Minibinder design against Physcomitrium patens acylphosphatase

Target sequence: MKGRSDHRMRSRGPDRNSNSKNVHVIISGQVQSVFYRKWTIENATKLCLNGWVRNCKDGTVEAVFSGKPSAVDHILDKCKTGPIRARVANVKVIMAVGPPKKGFHQIG

Starting binder: QNGLYGLEIPGYSYNEIDDIIAPILEEMLDNKKEMKKSEKKDYKIFKKLFKKYFPKEYKKFSKKDIKKLFKVTLKNFKKLQ

Computed backbone of the complex, before any changes:
């Protein structure tokens, strides 16, 4: 039996795998000085997310979350409440950036 | 302006200043019955907490900068009650 090569289109490279979601968010409200960054690190670490969190001079908290789409969606939902002392007004997703370094940490 | 209300302390970043405020503010909120209406008494409590949590910074900050930090901290305390 003579068959042609059964190879299909070339497989995509591993770095084009869509198992990762990357979001850049701005969180506004009464969100500084209430351990929002600490709370974010704890929750993102539990969800096995990579990224970072920082306070901005305009009073907002800025974060990047990277990982499983379900885990990213989960932390975005949790950010609407934040830690117990926070009074979150808005969680705004802005342009996604390239994947961050492994681990979740505070910057700035 | 939110958070730090334009507070700048030489040698310290915005996040470092906020890291100093947060544990002091949390203890003030956790023990709000000890906070009094008088700013002078609140300032004494604030200084005790600042020295407790950040003794090195307490020694390094000028009295003027400690007062500025207190005013921002007290402002956040009043907003969060």
């Amino acid at each position: 039996m003579k068959g042609r090569s059964d190879h299909r289109m070339r497989s995509r490279g591993p770095d084009r795998n869509s198992n990762s979601k990357n979001v850049h968010v701005i969180i506004s409200g009464q969100v500084q000085s209430v351990f929002y960054r600490k709370w974010t690190i704890e929750n993102a670490t539990k969800l096995c997310l990579n990224g970072w969190v920082r306070n901005c001079k305009d009073g907002t908290v800025e974060a990047v979350f990277s990982g499983k789409p379900s885990a990213v969606d989960h932390i975005l939902d949790k950010c609407k409440t934040g830690p117990i002392r926070a009074r979150v007004a808005n969680v705004k997703v802005i342009m996604a950036v390239g994947p961050p370094k492994k681990g979740f940490h505070q910057i700035g | 302006q939110n958070g730090l209300y334009g507070l700048e302390i030489p040698g310290y970043s915005y996040n470092e200043i906020d890291d100093i405020i947060a544990p002091i503010l949390e203890e003030m909120l956790d023990n709000k019955k000890e906070m009094k209406k008088s700013e002078k008494k609140d300032y004494k409590i604030f200084k005790k907490l600042f020295k407790k949590y950040f003794p090195k910074e307490y020694k390094k900050f000028s009295k003027k900068d400690i007062k500025k930090l207190f005013k921002v901290t007290l402002k956040n305390f009043k907003k969060l009650q």

All structures and effects on binding below were predicted by computation, and none was measured.

Step 1. N15D+A22M+D30S changed the binder's first helix. Asn15 had hydrogen-bonded to target Arg37 and the Asn55 backbone, Ala22 had rested against target Ser33 and Phe35, and Asp30 had formed a salt bridge with target Arg85. With these edits present, the predicted hold on the target loosened greatly relative to the starting design, the first reference. No reliable pose emerged. Aspartate lacks asparagine's hydrogen-bond donor, which may have contributed.

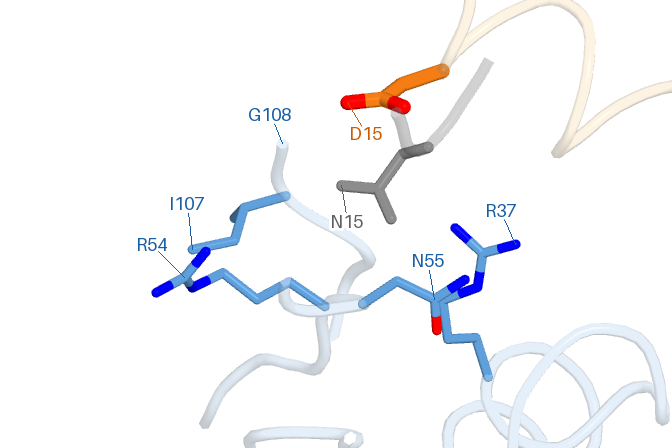
N15D near target Arg37, Asn55 and Gly108, with the old side chain gray, the new one orange and target residues blue. Each close-up shows one of several predicted models, with close polar atoms joined by dashes; the text counts only contacts that most of the models share.

Step 2. N2D+D19N+E26G altered Asn2, which grazed target Asp58 and Gly59; Asp19, salt-bridged to target Arg37; and Glu26, which lay against target Phe35. The model suggested that this severely hindered recognition, and it could not place the binder confidently. Losing a charge beside the arginine and putting flexible glycine in a helix were both plausible causes.

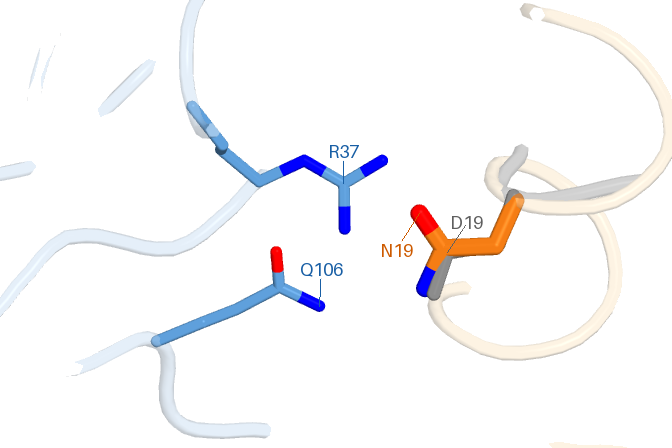
D19N near target Arg37 and Gln106, with the variant laid onto the reference pose.

Step 3. L29A+N76V replaced Leu29, packed against target Arg85, and Asn76 in the fourth helix, which just reached target Ser33. Predicted binding seemed weaker than for the reference, and the pose was uncertain. Alanine may have been too short to cover the arginine's nonpolar stem.

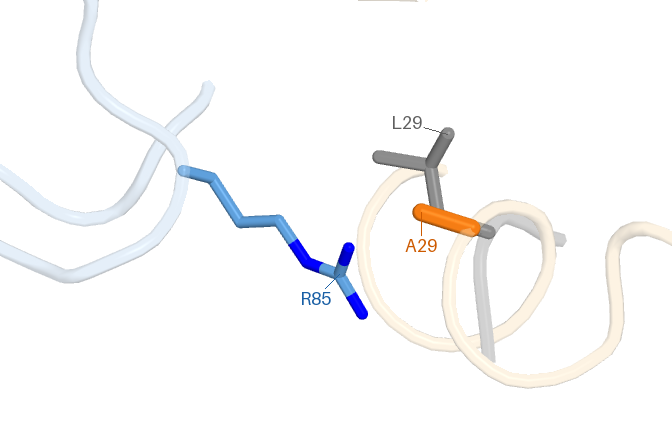
L29A beside target Arg85.

Step 4. D19E+D30N changed the binder's salt-bridge partners for target Arg37 and Arg85, respectively. The predicted binding call was an improvement, and this variant became the reference. Glu19 kept its salt bridge and added a hydrogen bond to target Gln106, while neutral Asn30 hydrogen-bonded to Arg85. Binder Tyr14 and Asn15 gained bonds to the target backbone, although binder Lys79 lost its backbone bond to target Arg87. The richer polar network probably helped, but neither edit could be credited alone.

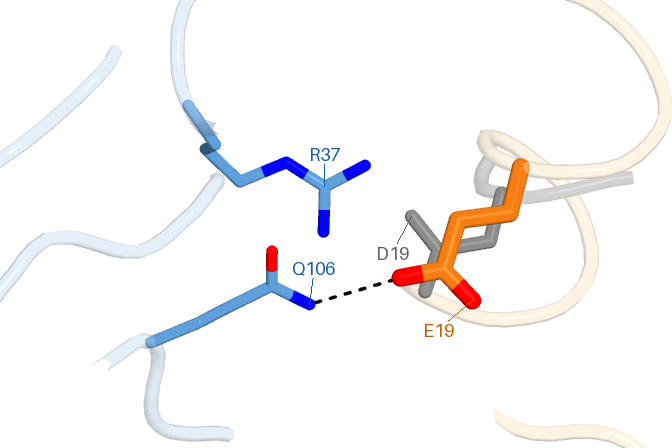
D19E with target Arg37 and Gln106.

Step 5. A22E+N30D put acids in place of Ala22, against target Ser33 and Phe35, and Asn30, bonded to target Arg85. Introduced into the reference, the pair produced a large predicted loss in binding and left no dependable pose. The starting design had accommodated Asp30, so the trouble may have lain in combining these acids with Glu19.

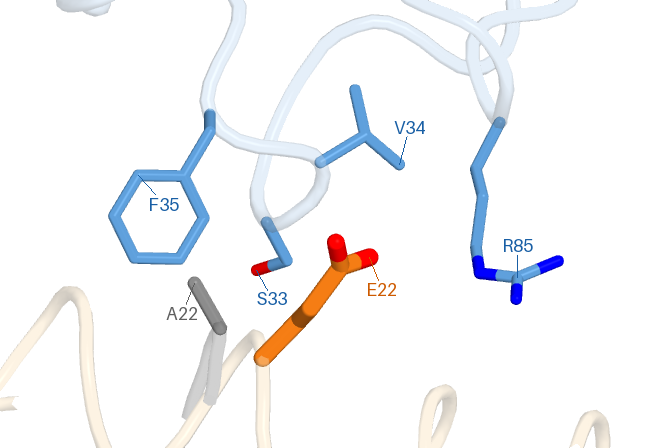
A22E near target Ser33, Val34, Phe35 and Arg85.

Step 6. N15W+N30A+L80F removed Asn15, now bonded to target Arg37 and the Ile107 and Gly108 backbone; Asn30, bonded to target Arg85; and Leu80, which touched target Gln30 and made a backbone bond to Arg87. The computed binding outlook was strongly negative, with the placement unresolved. Tryptophan was probably too bulky for asparagine's polar niche, and alanine had no side-chain hydrogen bond to offer.

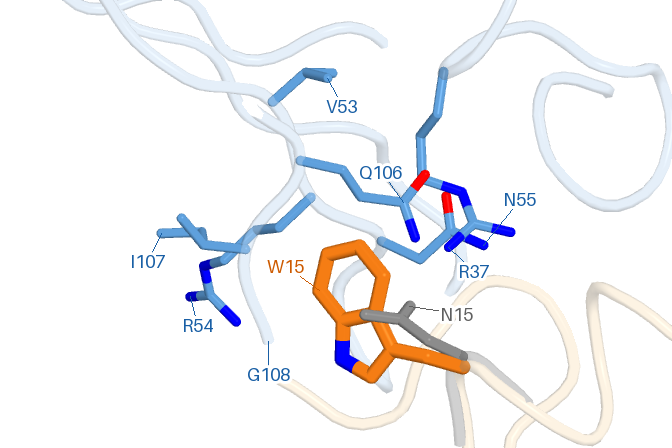
N15W, superposed on the reference pose, near target Arg37, Asn55, Ile107 and Gly108.

Step 7. A22V+L80V substituted valine for Ala22, next to target Ser33 and Phe35, and for Leu80, next to target Gln30. With both present, the modelled hold loosened sharply, and no convincing complex formed. Valine branches close to the backbone and suits helices less well than either original residue, a possible explanation.

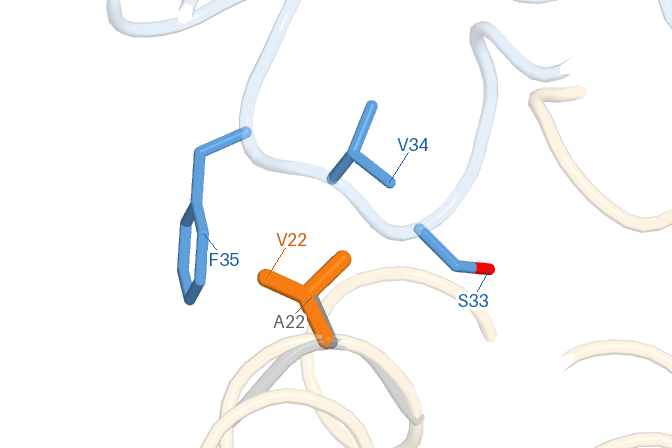
A22V, superposed on the reference pose, beside target Ser33, Val34 and Phe35.

Step 8. E8D+E19D+A22E changed Glu8, a loop residue without lasting target contact; Glu19, bound to target Arg37 and Gln106; and Ala22, against target Ser33 and Phe35. The model suggested greatly enhanced recognition, and this variant became the reference. Asp8 stayed clear of the target, and Asp19 kept both partners. Glu22 retained alanine's packing while adding a salt bridge to Arg37 and a hydrogen bond to the Phe35 backbone. Binder Asp18, Asp19 and Glu22 now all paired with one arginine, a likely source of the gain. Since A22E had fared badly in step 5, its value apparently depended on context, perhaps the shorter Asp19 or the retained Asn30.

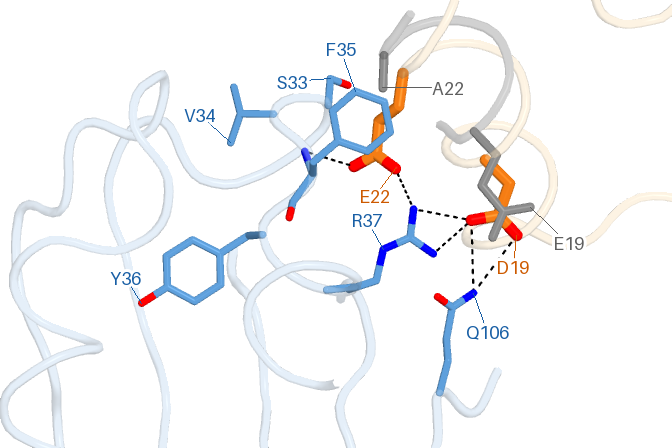
A22E and E19D with target Ser33, Phe35, Arg37 and Gln106.

Step 9. Q1R+N15H replaced Gln1, which brushed target Gly29, Asp58 and Gly59, and Asn15, which bonded to target Arg37 and the Asn55 backbone and lay against Gly108. Predicted binding seemed far weaker than for the reference, with no trustworthy pose. Histidine's ring may have been unable to reproduce the small amide's bonding geometry.

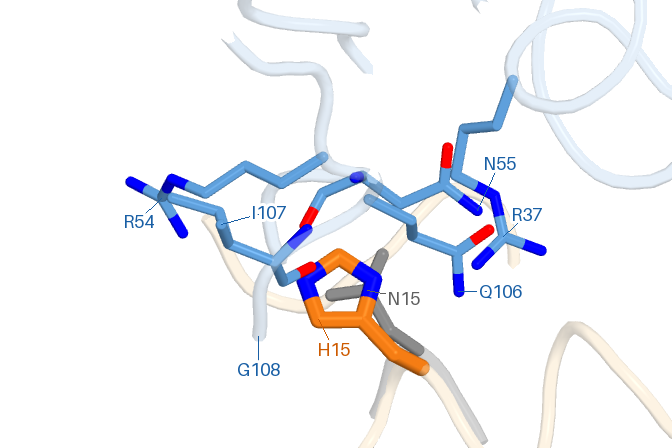
N15H, superposed on the reference pose, near target Arg37, Asn55 and Gly108.

Step 10. N2L+K41E+D42Q altered Asn2, in marginal contact with target Asp58, and Lys41 and Asp42 in the second helix, which had no persistent target contacts. The predicted binding call was essentially unchanged, and the reference was kept. Leu2 settled against target Gln30, while Glu41 and Gln42 stayed off the interface. These positions were probably too peripheral to matter much.

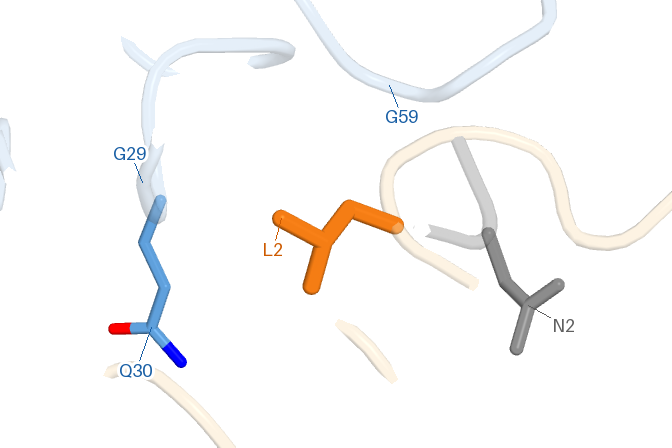
N2L near target Gly29, Gln30 and Gly59.

Step 11. E22W+L80W replaced Glu22, with its links to target Ser33, Phe35 and Arg37, and Leu80, which now rested on target Val34. Introduced into the reference, the tryptophans produced a large computed loss in binding, and the pose became unreliable. Trp22 could not form the salt bridge, and either ring may have crowded the interface.

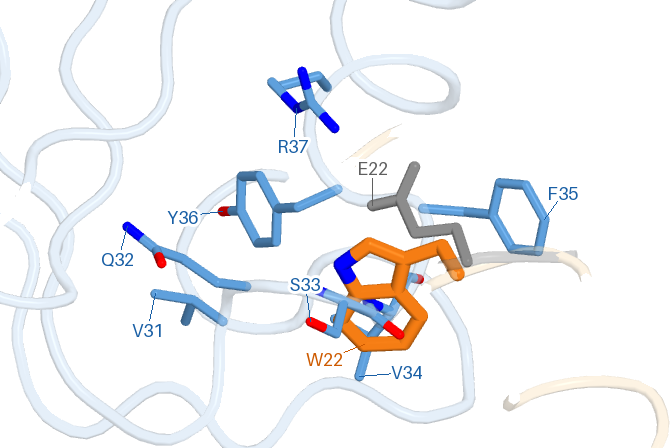
E22W, superposed on the reference pose, beside target residues Val31 through Arg37.

Step 12. E22Q+L29K changed Glu22, paired with target Arg37, and Leu29, packed against target Arg85. The predicted binding outlook was strongly negative, with no settled placement. Glutamine kept glutamate's shape without its charge, while lysine brought a positive charge near Arg85. Either could have weakened the attraction to this basic surface.

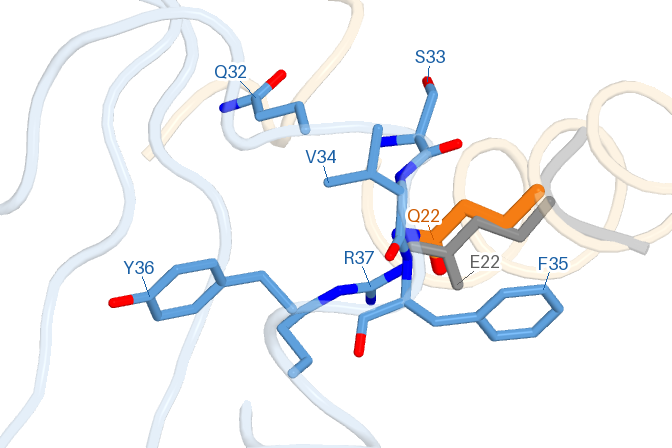
E22Q, superposed on the reference pose, near target Ser33, Phe35 and Arg37.

Step 13. L25Q+L29Q+L80H exchanged the binder leucines that lay against target Ser33, Arg85 and Val34, respectively. With these edits present, the predicted hold loosened. Gln25 hydrogen-bonded to the Ser33 backbone, Gln29 still lay against Arg85, and His80 shifted to target Gln30. The new bond apparently did not repay the loss of nonpolar packing.

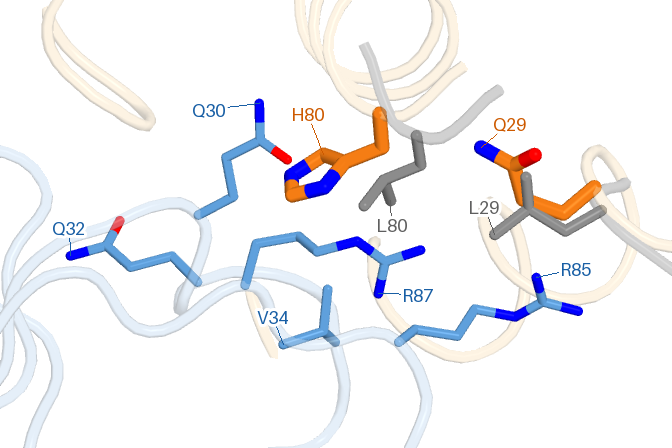
L80H and L29Q with target Gln30, Val34, Arg85 and Arg87.

Step 14. Y14G+Q81H replaced Tyr14 and the terminal Gln81, which only skimmed target Arg87. The tyrosine had packed against target Gln32, Asn55, Cys56 and Lys57, and hydrogen-bonded to Gln32 and the Cys56 backbone. The model suggested badly hindered recognition and found no credible pose. Removing such a well-connected side chain was the likelier cause.

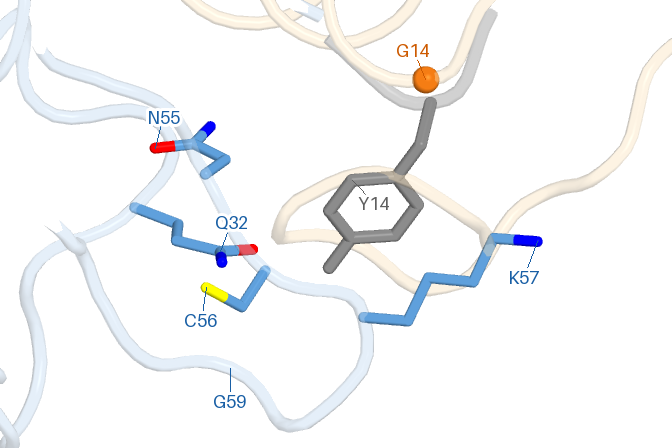
Y14G, superposed on the reference pose, near target Gln32, Asn55, Cys56 and Lys57.

Step 15. G3N+Y14F+P23A altered Gly3, at the fringe of target Gln32 and Lys57 through Gly59; Tyr14, bonded to target Gln32 and Cys56; and Pro23, against target Phe35. Predicted binding seemed much weaker than for the reference. Phe14 kept the ring's packing but lost both hydrogen bonds, and neither Asn3 nor Ala23 held a steady contact. Binder Asp18 and Leu25 lost contacts with target Ser33, while binder Leu25 and Leu29 met Phe35, suggesting that the helix had shifted. The missing hydroxyl and the missing proline could each have contributed.

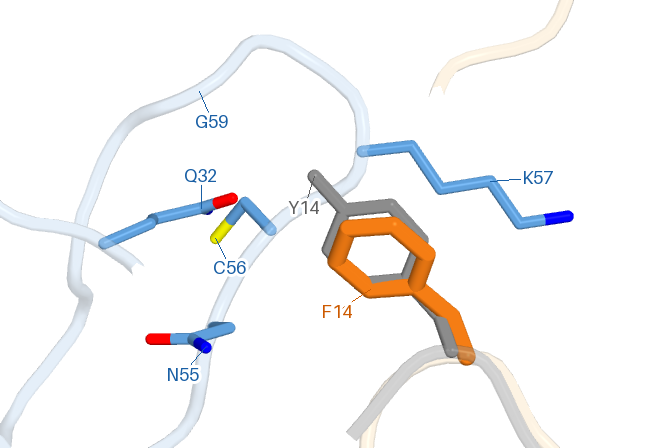
Y14F with target Gln32, Asn55, Cys56 and Lys57.

Step 16. E22K+L80N replaced Glu22, salt-bridged to target Arg37, and Leu80, against target Val34. The predicted binding call was greatly weakened, and the binder's position was left uncertain. Lysine probably repelled Arg37, while asparagine offered less nonpolar surface to Val34.

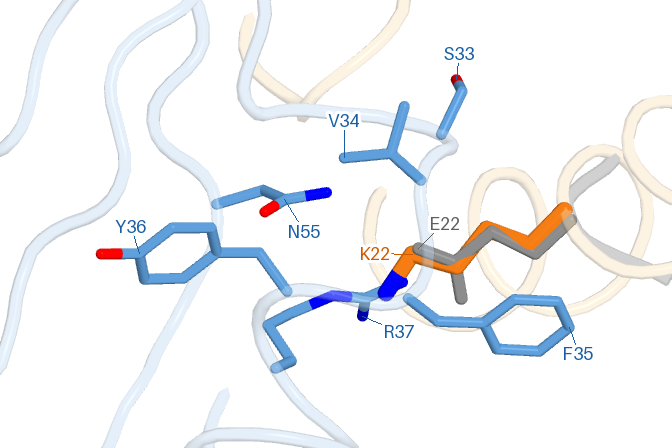
E22K, superposed on the reference pose, near target Ser33, Phe35 and Arg37.

The best design was the step 8 variant, which differed from the start by E8D+A22E+D30N. It had a confidently modelled interface and was predicted to bind far better than the starting design.

Final binder: QNGLYGLDIPGYSYNEIDDIIEPILEEMLNNKKEMKKSEKKDYKIFKKLFKKYFPKEYKKFSKKDIKKLFKVTLKNFKKLQ

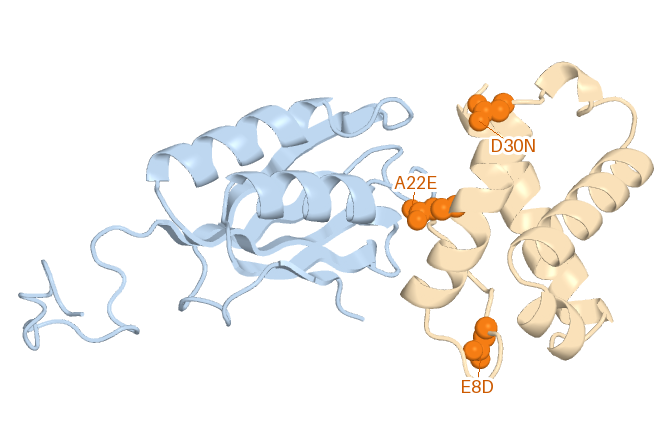
The final complex, with the target pale blue, the binder pale orange and side chains that differ from the start as orange spheres.

Overall, the predictions favored a binder whose first helix presented acids to target Arg37: Asp18, Asp19 and Glu22, the last succeeding only alongside Asp8, Asp19 and Asn30. They favored a ring with a hydroxyl, Tyr14, against target Gln32 and Asn55 through Lys57, and a small amide, Asn15, between target Arg37 and Asn55. Binder Pro23 and Glu26 covered target Phe35, and Glu26 and Asn30 gave target Arg85 polar partners. Leucines at binder positions 25, 29 and 80 supplied packing against target Ser33, Arg85 and Val34.

The predictions argued against replacing binder Tyr14 or Asn15, neutralizing position 19, putting bulky, branched or positive side chains at 22, exchanging Glu22 for its amide, or making the interface leucines polar. Because every step combined edits, these single-position preferences remained inferences.